# Designing a minibinder for a bacterial methyltransferase

The target is an S-adenosyl-L-methionine-dependent methyltransferase from Alphaproteobacteria.

Target sequence: MNDILKGYAAAATPALIERYEAFDPAALYAPVLDLLPRAPGRVADIGAGTGRDAAWFVRQGHTVLAVEPVQPLREAGLARHGDVGIVFLDDDLPHLARVRDHGLFDLVTLNGVWHHLDAPARAVALPVLANMLRPGGRLVFALRHGPGAPGRPAFRLSDEETIDAAARCDLTLLRSRKAESHQAGNRALGVDWTWMVFEWSGVRSRPLP

Starting binder: GLSSSDEERIKWNKEATEMYAELEEMRKMVKDYMRENGAEDDPEAKELLRLIELIMALLFKLQNGI

Modelled complex:
Amino acid sequence: MNDILKGYAAAATPALIERYEAFDPAALYAPVLDLLPRAPGRVADIGAGTGRDAAWFVRQGHTVLAVEPVQPLREAGLARHGDVGIVFLDDDLPHLARVRDHGLFDLVTLNGVWHHLDAPARAVALPVLANMLRPGGRLVFALRHGPGAPGRPAFRLSDEETIDAAARCDLTLLRSRKAESHQAGNRALGVDWTWMVFEWSGVRSRPLP
Amino acid sequence: GLSSSDEERIKWNKEATEMYAELEEMRKMVKDYMRENGAEDDPEAKELLRLIELIMALLFKLQNGI
């Protein structure tokens, strides 16, 4: 019985990895591409998965910390992107407790992860994310709207609440842009997205935790 | 109606949802087996658990992603 299950799992795994990795990050980030740093810098990719987006940032000359709590995803990412130079970190929202040992960033991205936090967890996470930025650093969200999928709960997000909460962390909104899902199945279910870019000027009105 | 292509993608999403739920149960069964038999270090059990968790994580990323 276990050999049959292992056979099915081994056969399904390469196809799922290829399906995930086949999404072009330049196409995904298109709504905000012009607001991403052009000069090499430090990037934190929060919820990096197999490192698809992280590898794309490394190829642009960035130093990238790929934050992913799921060990099999990190292992698959190292196997696939081996010598690209991604640093994977076992850490997670909302606390990101280990990220603090890795310095500050010019770009922090949350591509499709924010909707898995409830309101108390978002209130913890947002100051933590703001504290990760260098002066002039940018925080990028892709916020999911619509029904969730299995695995973890998907919580309803408010674009307006997100903008207001970020402002309380001294983050200035540079863009908020609606976008369709790249996946036809999700579009058929009514899923769409808001891309947001925030910037920290380097001045805080009060200390963050 | 939906196009036949949209119907296939909705079917894939439903099948992925069902597969995820089955894998959650299988993960629990494997973890319980490992604990109850002192097999936490058995390399075959660990590899099976790793594969289950990888498939679950990939389905999660695909269905919840952009």

All complexes here are computed models, and all binding outcomes are predictions rather than measurements.

## 1. E53L and L54A

Binder E53 has no lasting target contact, while L54 rests against target T13, P72 and L73. If E53L and L54A are the only changes, does binding stay the same?

No, it is predicted to decrease, so the starting design stays. L53 makes no steady contact either, and A54 reaches only target P72. Lost hydrophobic contact is the likely cost.

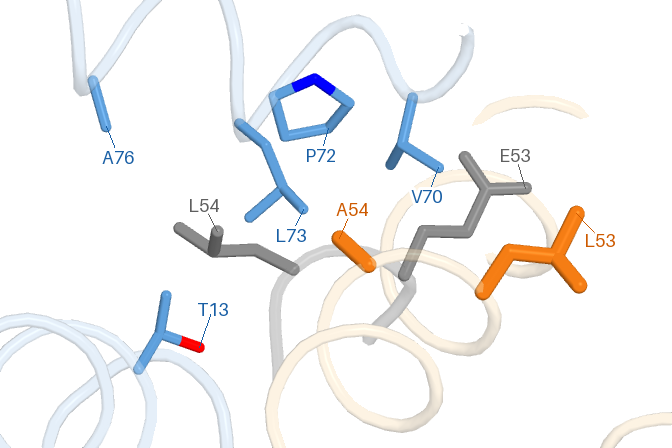
L54A and E53L near target T13, P72 and L73, with old side chains gray, new ones orange and target residues blue. The close-ups each come from a single predicted structure, whose polar contacts are dashed; the discussion ignores those that don't recur across predictions.

## 2. I55N and L59I

Binder I55 touches target A9, and L59 touches target L16. Would a variant with I55N and L59I be preferred over the start?

Yes, it is predicted to bind better, and both mutations are kept. N55 hydrogen-bonds to target T13 and the A9 backbone, and both new residues meet target L16. Position 55 may suit something less greasy than isoleucine, though either mutation could be responsible.

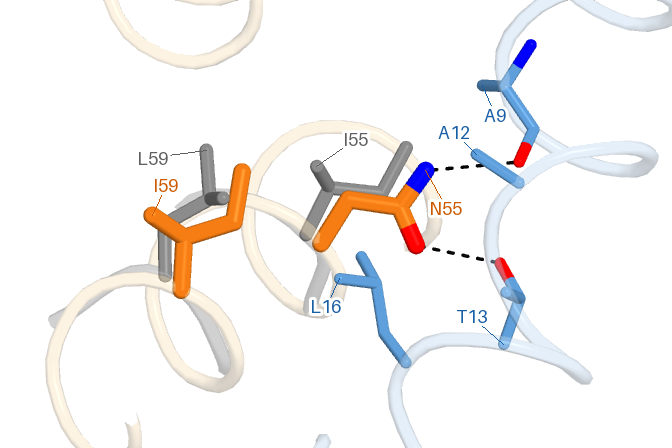
I55N and L59I beside target A9, T13 and L16.

## 3. R9V and I66L

Binder R9 meets target A184, while I66 nestles among target L28, A142, H182, W193 and W195. What is the impact of R9V and I66L?

Predicted binding strength increases, and both carry forward. V9 still touches target A184, and L66 retains target L28, W193 and W195. No added contact explains the gain, though removing a positive charge near target R19 may help.

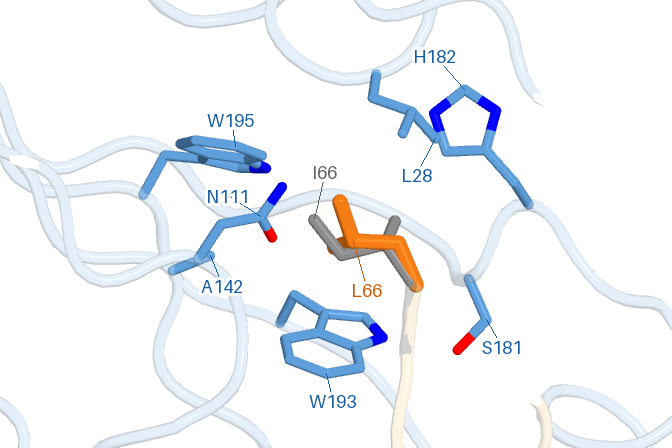
I66L among target L28, H182, W193 and W195.

## 4. I59L and L62N

Binder I59 contacts target L16, and L62 lies against target R19 and Y20. Should I worry that I59L and L62N might wreck binding?

Yes, binding is predicted to worsen sharply, and neither is kept. L59 only grazes target L16, while N62 hydrogen-bonds to the backbone of target L16 and Y20. Those bonds probably cannot repay burying a polar amide in leucine's place, though I59L may also contribute.

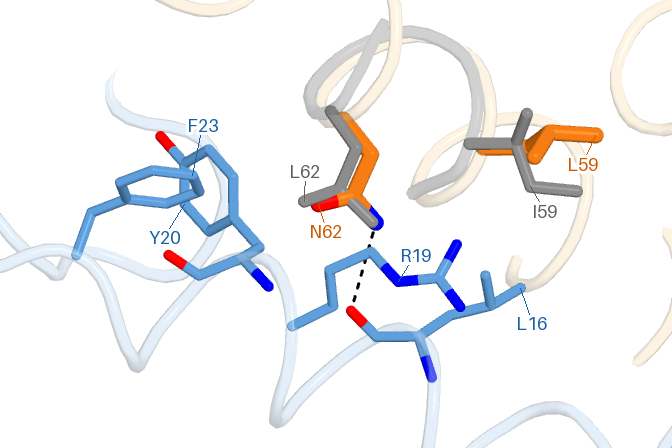
L62N and I59L beside target L16, R19 and Y20.

## 5. W12A and L54Y

Binder W12 leans on target R19, and L54 on target T13, P72 and L73. Do W12A and L54Y strengthen the binder's hold?

No, modelled binding gets far weaker, and both are dropped. A12 scarcely reaches target R19, and Y54 trades target L73 for A76. Alanine may be too small for its site, tyrosine too large, or both.

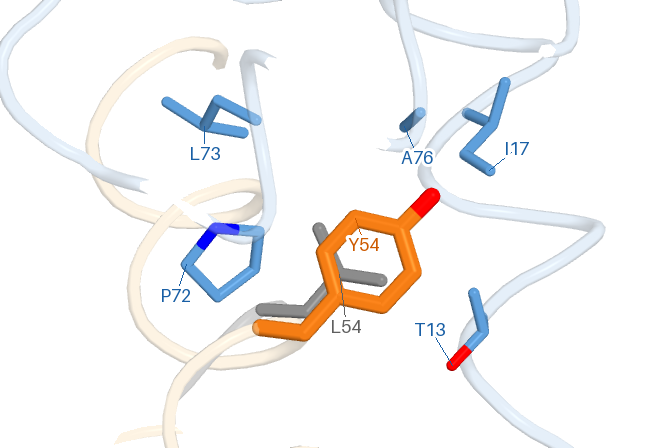
L54Y near target T13, P72, L73 and A76.

## 6. L48F and L62K

Binder L48 touches target L5 and K6, while L62 sits against target R19 and Y20. Do L48F and L62K affect binding?

They seem to: predicted binding weakens greatly, so the variant is set aside. F48 adds target M1. K62 leaves target Y20 for F23 and gains a hydrogen bond to target Q183. A positive charge beside target R19 is plausibly a poor substitute for leucine, though its effect is not isolated.

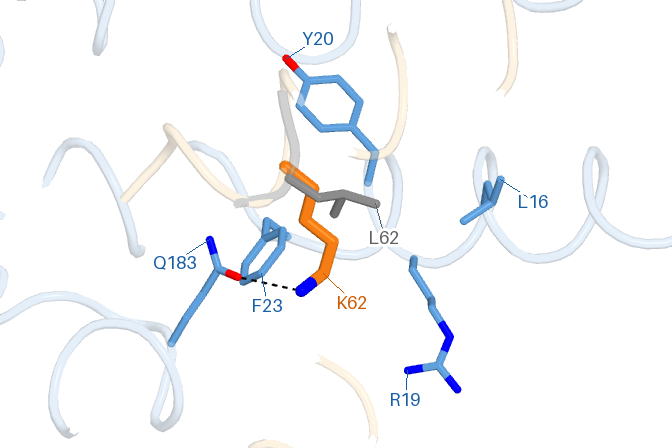
L62K with target R19, Y20, F23 and Q183.

## 7. L54A and L58Y

Binder L54 covers target T13, P72 and L73, and L58 covers target L16, I17 and L73. With only L54A and L58Y changed, would binding match the best design so far?

No, it is predicted to fall steeply, and both leucines stay. A54 retains only target P72, while Y58 spreads onto target T13, P72 and A76. Despite its reach, one tyrosine apparently cannot replace two fitted leucines.

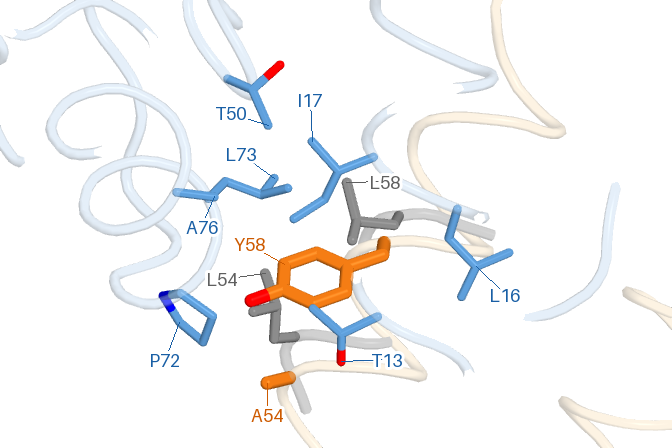
L58Y and L54A against target T13, L16, I17, P72 and L73.

## 8. V9D and F60I

Binder V9 touches target A184, and F60 touches target H116 and R152. Would V9D with F60I be preferred for engaging the target?

Yes, computed binding improves, making this the best design so far. D9 adds a salt bridge to target R19, I60 exchanges target H116 for G151, and binder Y20 hydrogen-bonds to that glycine's backbone. Charge pairing is a likely benefit, although F60I may share the credit.

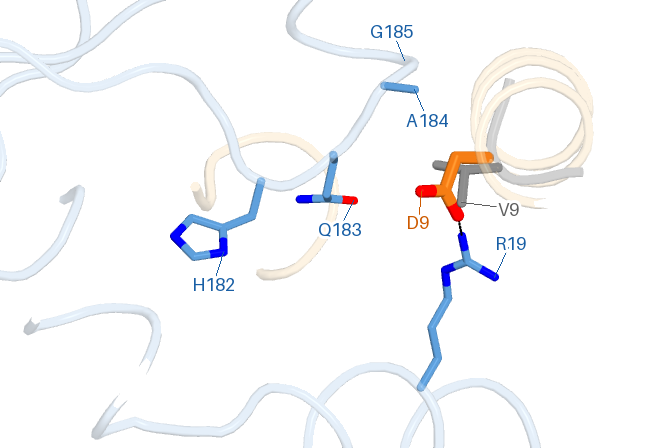
V9D near target R19 and A184.

## 9. N55A and N64Q

Binder N55 hydrogen-bonds to target A9 and T13, while N64 engages target H115, H116 and R144. What do N55A and N64Q do to binding strength?

It is predicted to stay about level, and neither is adopted. A55 loses the hydrogen bonds, while Q64 keeps target H115 and bonds to the backbone of target A149 and R152. The changes may cancel, or each may matter little.

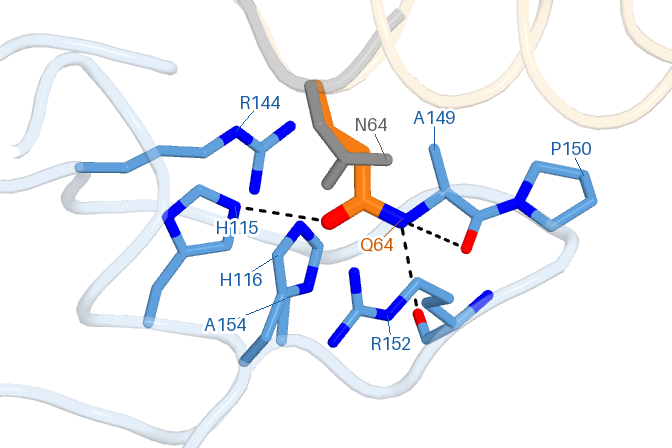
N64Q among target H115, H116, A149 and R152.

## 10. W12D and N64Q

Binder W12 lies along target R19, and N64 meets target H115, H116 and R144. Are W12D and N64Q cause for worry?

Yes, binding is expected to worsen, so both are discarded. D12 hardly touches target R19, and binder D9 loses its salt bridge to that arginine. Q64 bonds to the target R152 backbone. Losing tryptophan's broad face seems the likelier cause.

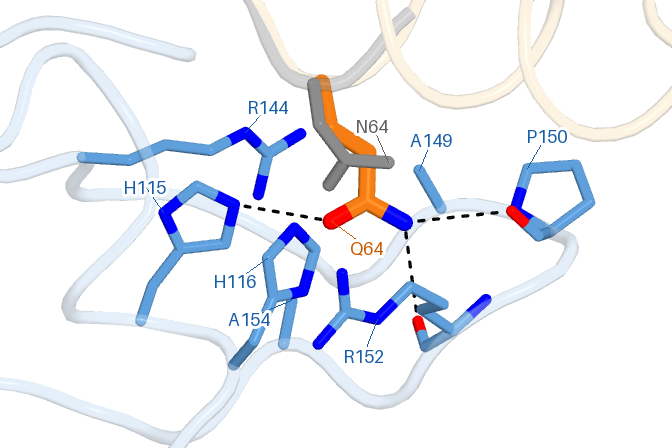
N64Q beside target H115, R144, A149 and R152.

## 11. W12F and Y20W

Binder W12 contacts target R19, and binder Y20 hydrogen-bonds to the target G151 backbone. Do W12F and Y20W tighten the grip?

No, predicted binding gets weaker, and neither is retained. F12 touches target L16 and R19, while W20 touches target P150 and G151 without the hydrogen bond. The smaller ring at 12 or the missing hydroxyl at 20 could account for the decline.

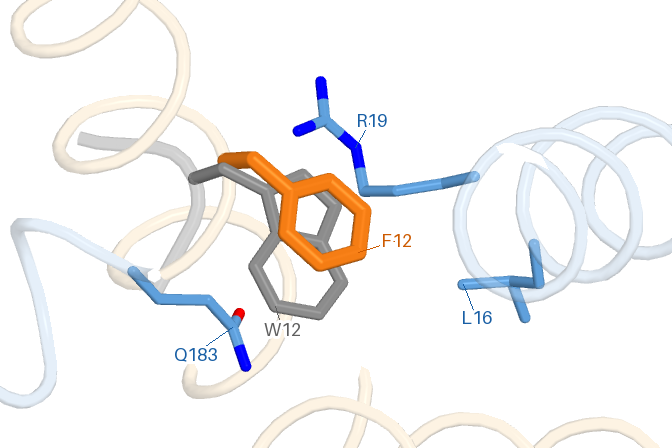
W12F near target L16 and R19.

## 12. N55S and L66I

Binder N55 engages target A9, T13 and L16, and L66 tucks against target L28, W193 and W195. Do N55S and L66I alter binding?

They don't appear to in the prediction, and the best design so far stands. S55 keeps a hydrogen bond to target T13, and I66 occupies the same pocket, probably preserving what matters at both sites.

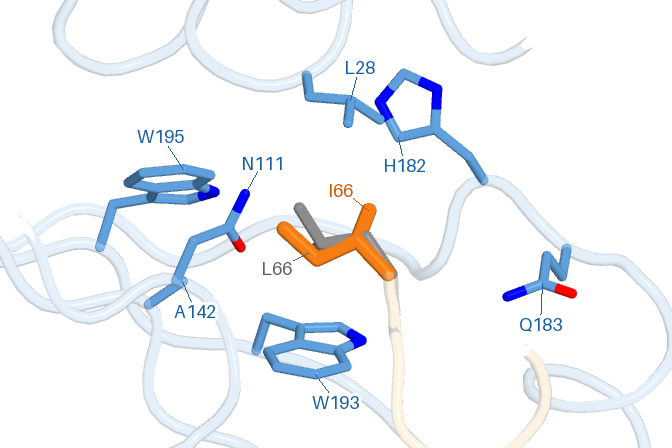
L66I among target L28, H182, W193 and W195.

## 13. W12E and L48F

Binder W12 rests on target R19, and L48 on target L5 and K6. If W12E and L48F are the only differences, does binding hold steady?

No, it is predicted to decrease, and neither carries forward. E12 forms a salt bridge with target R19 while binder D9 loses its own, and F48 adds target M1 and A9. The variant seemingly gives up tryptophan's surface merely to swap salt bridges, though F48 may also cost something.

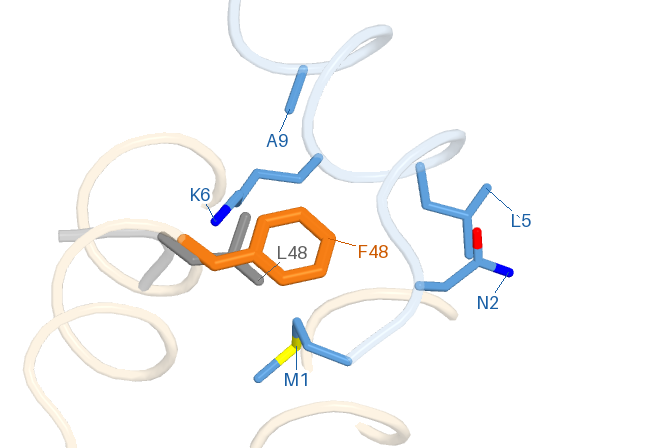
L48F beside target M1, L5, K6 and A9.

## 14. M19F and R50F

Binder M19 touches target A12, while R50 meets target P72 and forms a salt bridge with target E75. Would M19F with R50F be preferred?

No, predicted binding is about equal, so the design is unchanged. F19 adds target Y8, and F50 keeps both neighbours without the salt bridge. Extra aromatic contact may offset the lost charge pairing.

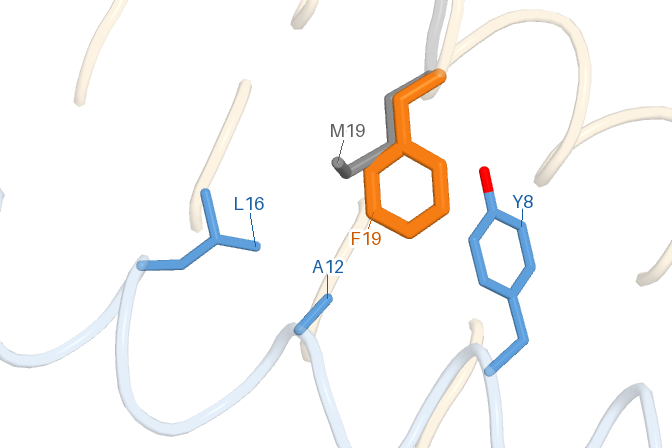
M19F near target Y8 and A12.

## 15. T17D and L66F

Binder T17 just brushes target P150, and L66 sits against target L28, W193 and W195. What impact do T17D and L66F have?

Computed binding strength decreases, and both are left out. D17 gains a salt bridge to target R152, but binder Y20 and I60 lose target G151. F66 leaves both target tryptophans for target Y20 and F23, suggesting that its ring fits the pocket poorly.

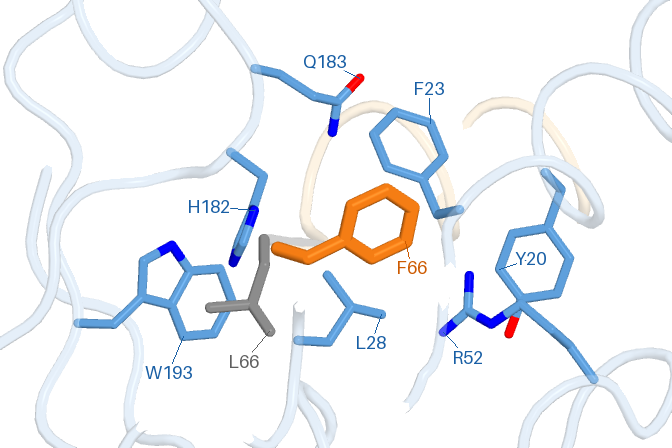
L66F with target Y20, F23, L28 and W193.

## What does this target want from a binder?

The overall best is variant 8, predicted to bind far better than the start, with a confidently modelled interface. It carries R9D, I55N, L59I, F60I and I66L.

Final sequence: GLSSSDEEDIKWNKEATEMYAELEEMRKMVKDYMRENGAEDDPEAKELLRLIELNMALIIKLQNGL

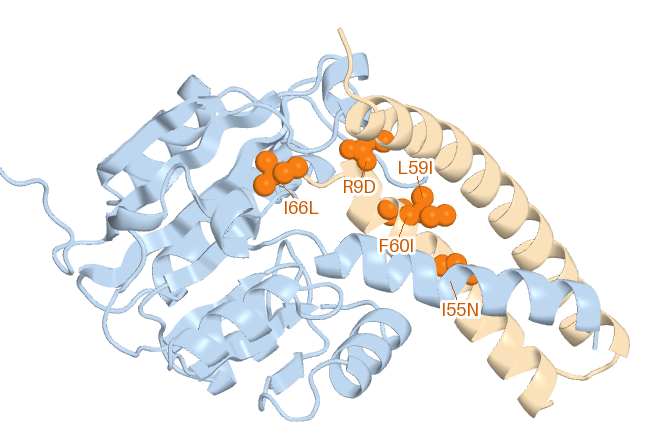
The final complex, with the target pale blue, the binder pale orange and side chains that differ from the start as orange spheres.

Because mutations come in pairs, preferences at single positions are inferences. The predictions favor binder leucines at 54, 58 and 62 against target L16, I17, Y20, P72 and L73, with isoleucines at 59 and 60. Leucine or isoleucine at 66 suits the pocket by target W193 and W195.

They also favor tryptophan at 12 and aspartate at 9 around target R19, and tyrosine at 20 beside target G151. Position 55 accepts compact residues such as asparagine, serine or alanine.

They argue against replacing binder W12, shrinking 54, placing aromatic rings at 48, 54, 58 or 66, and making 62 polar or charged, even when new contacts appear.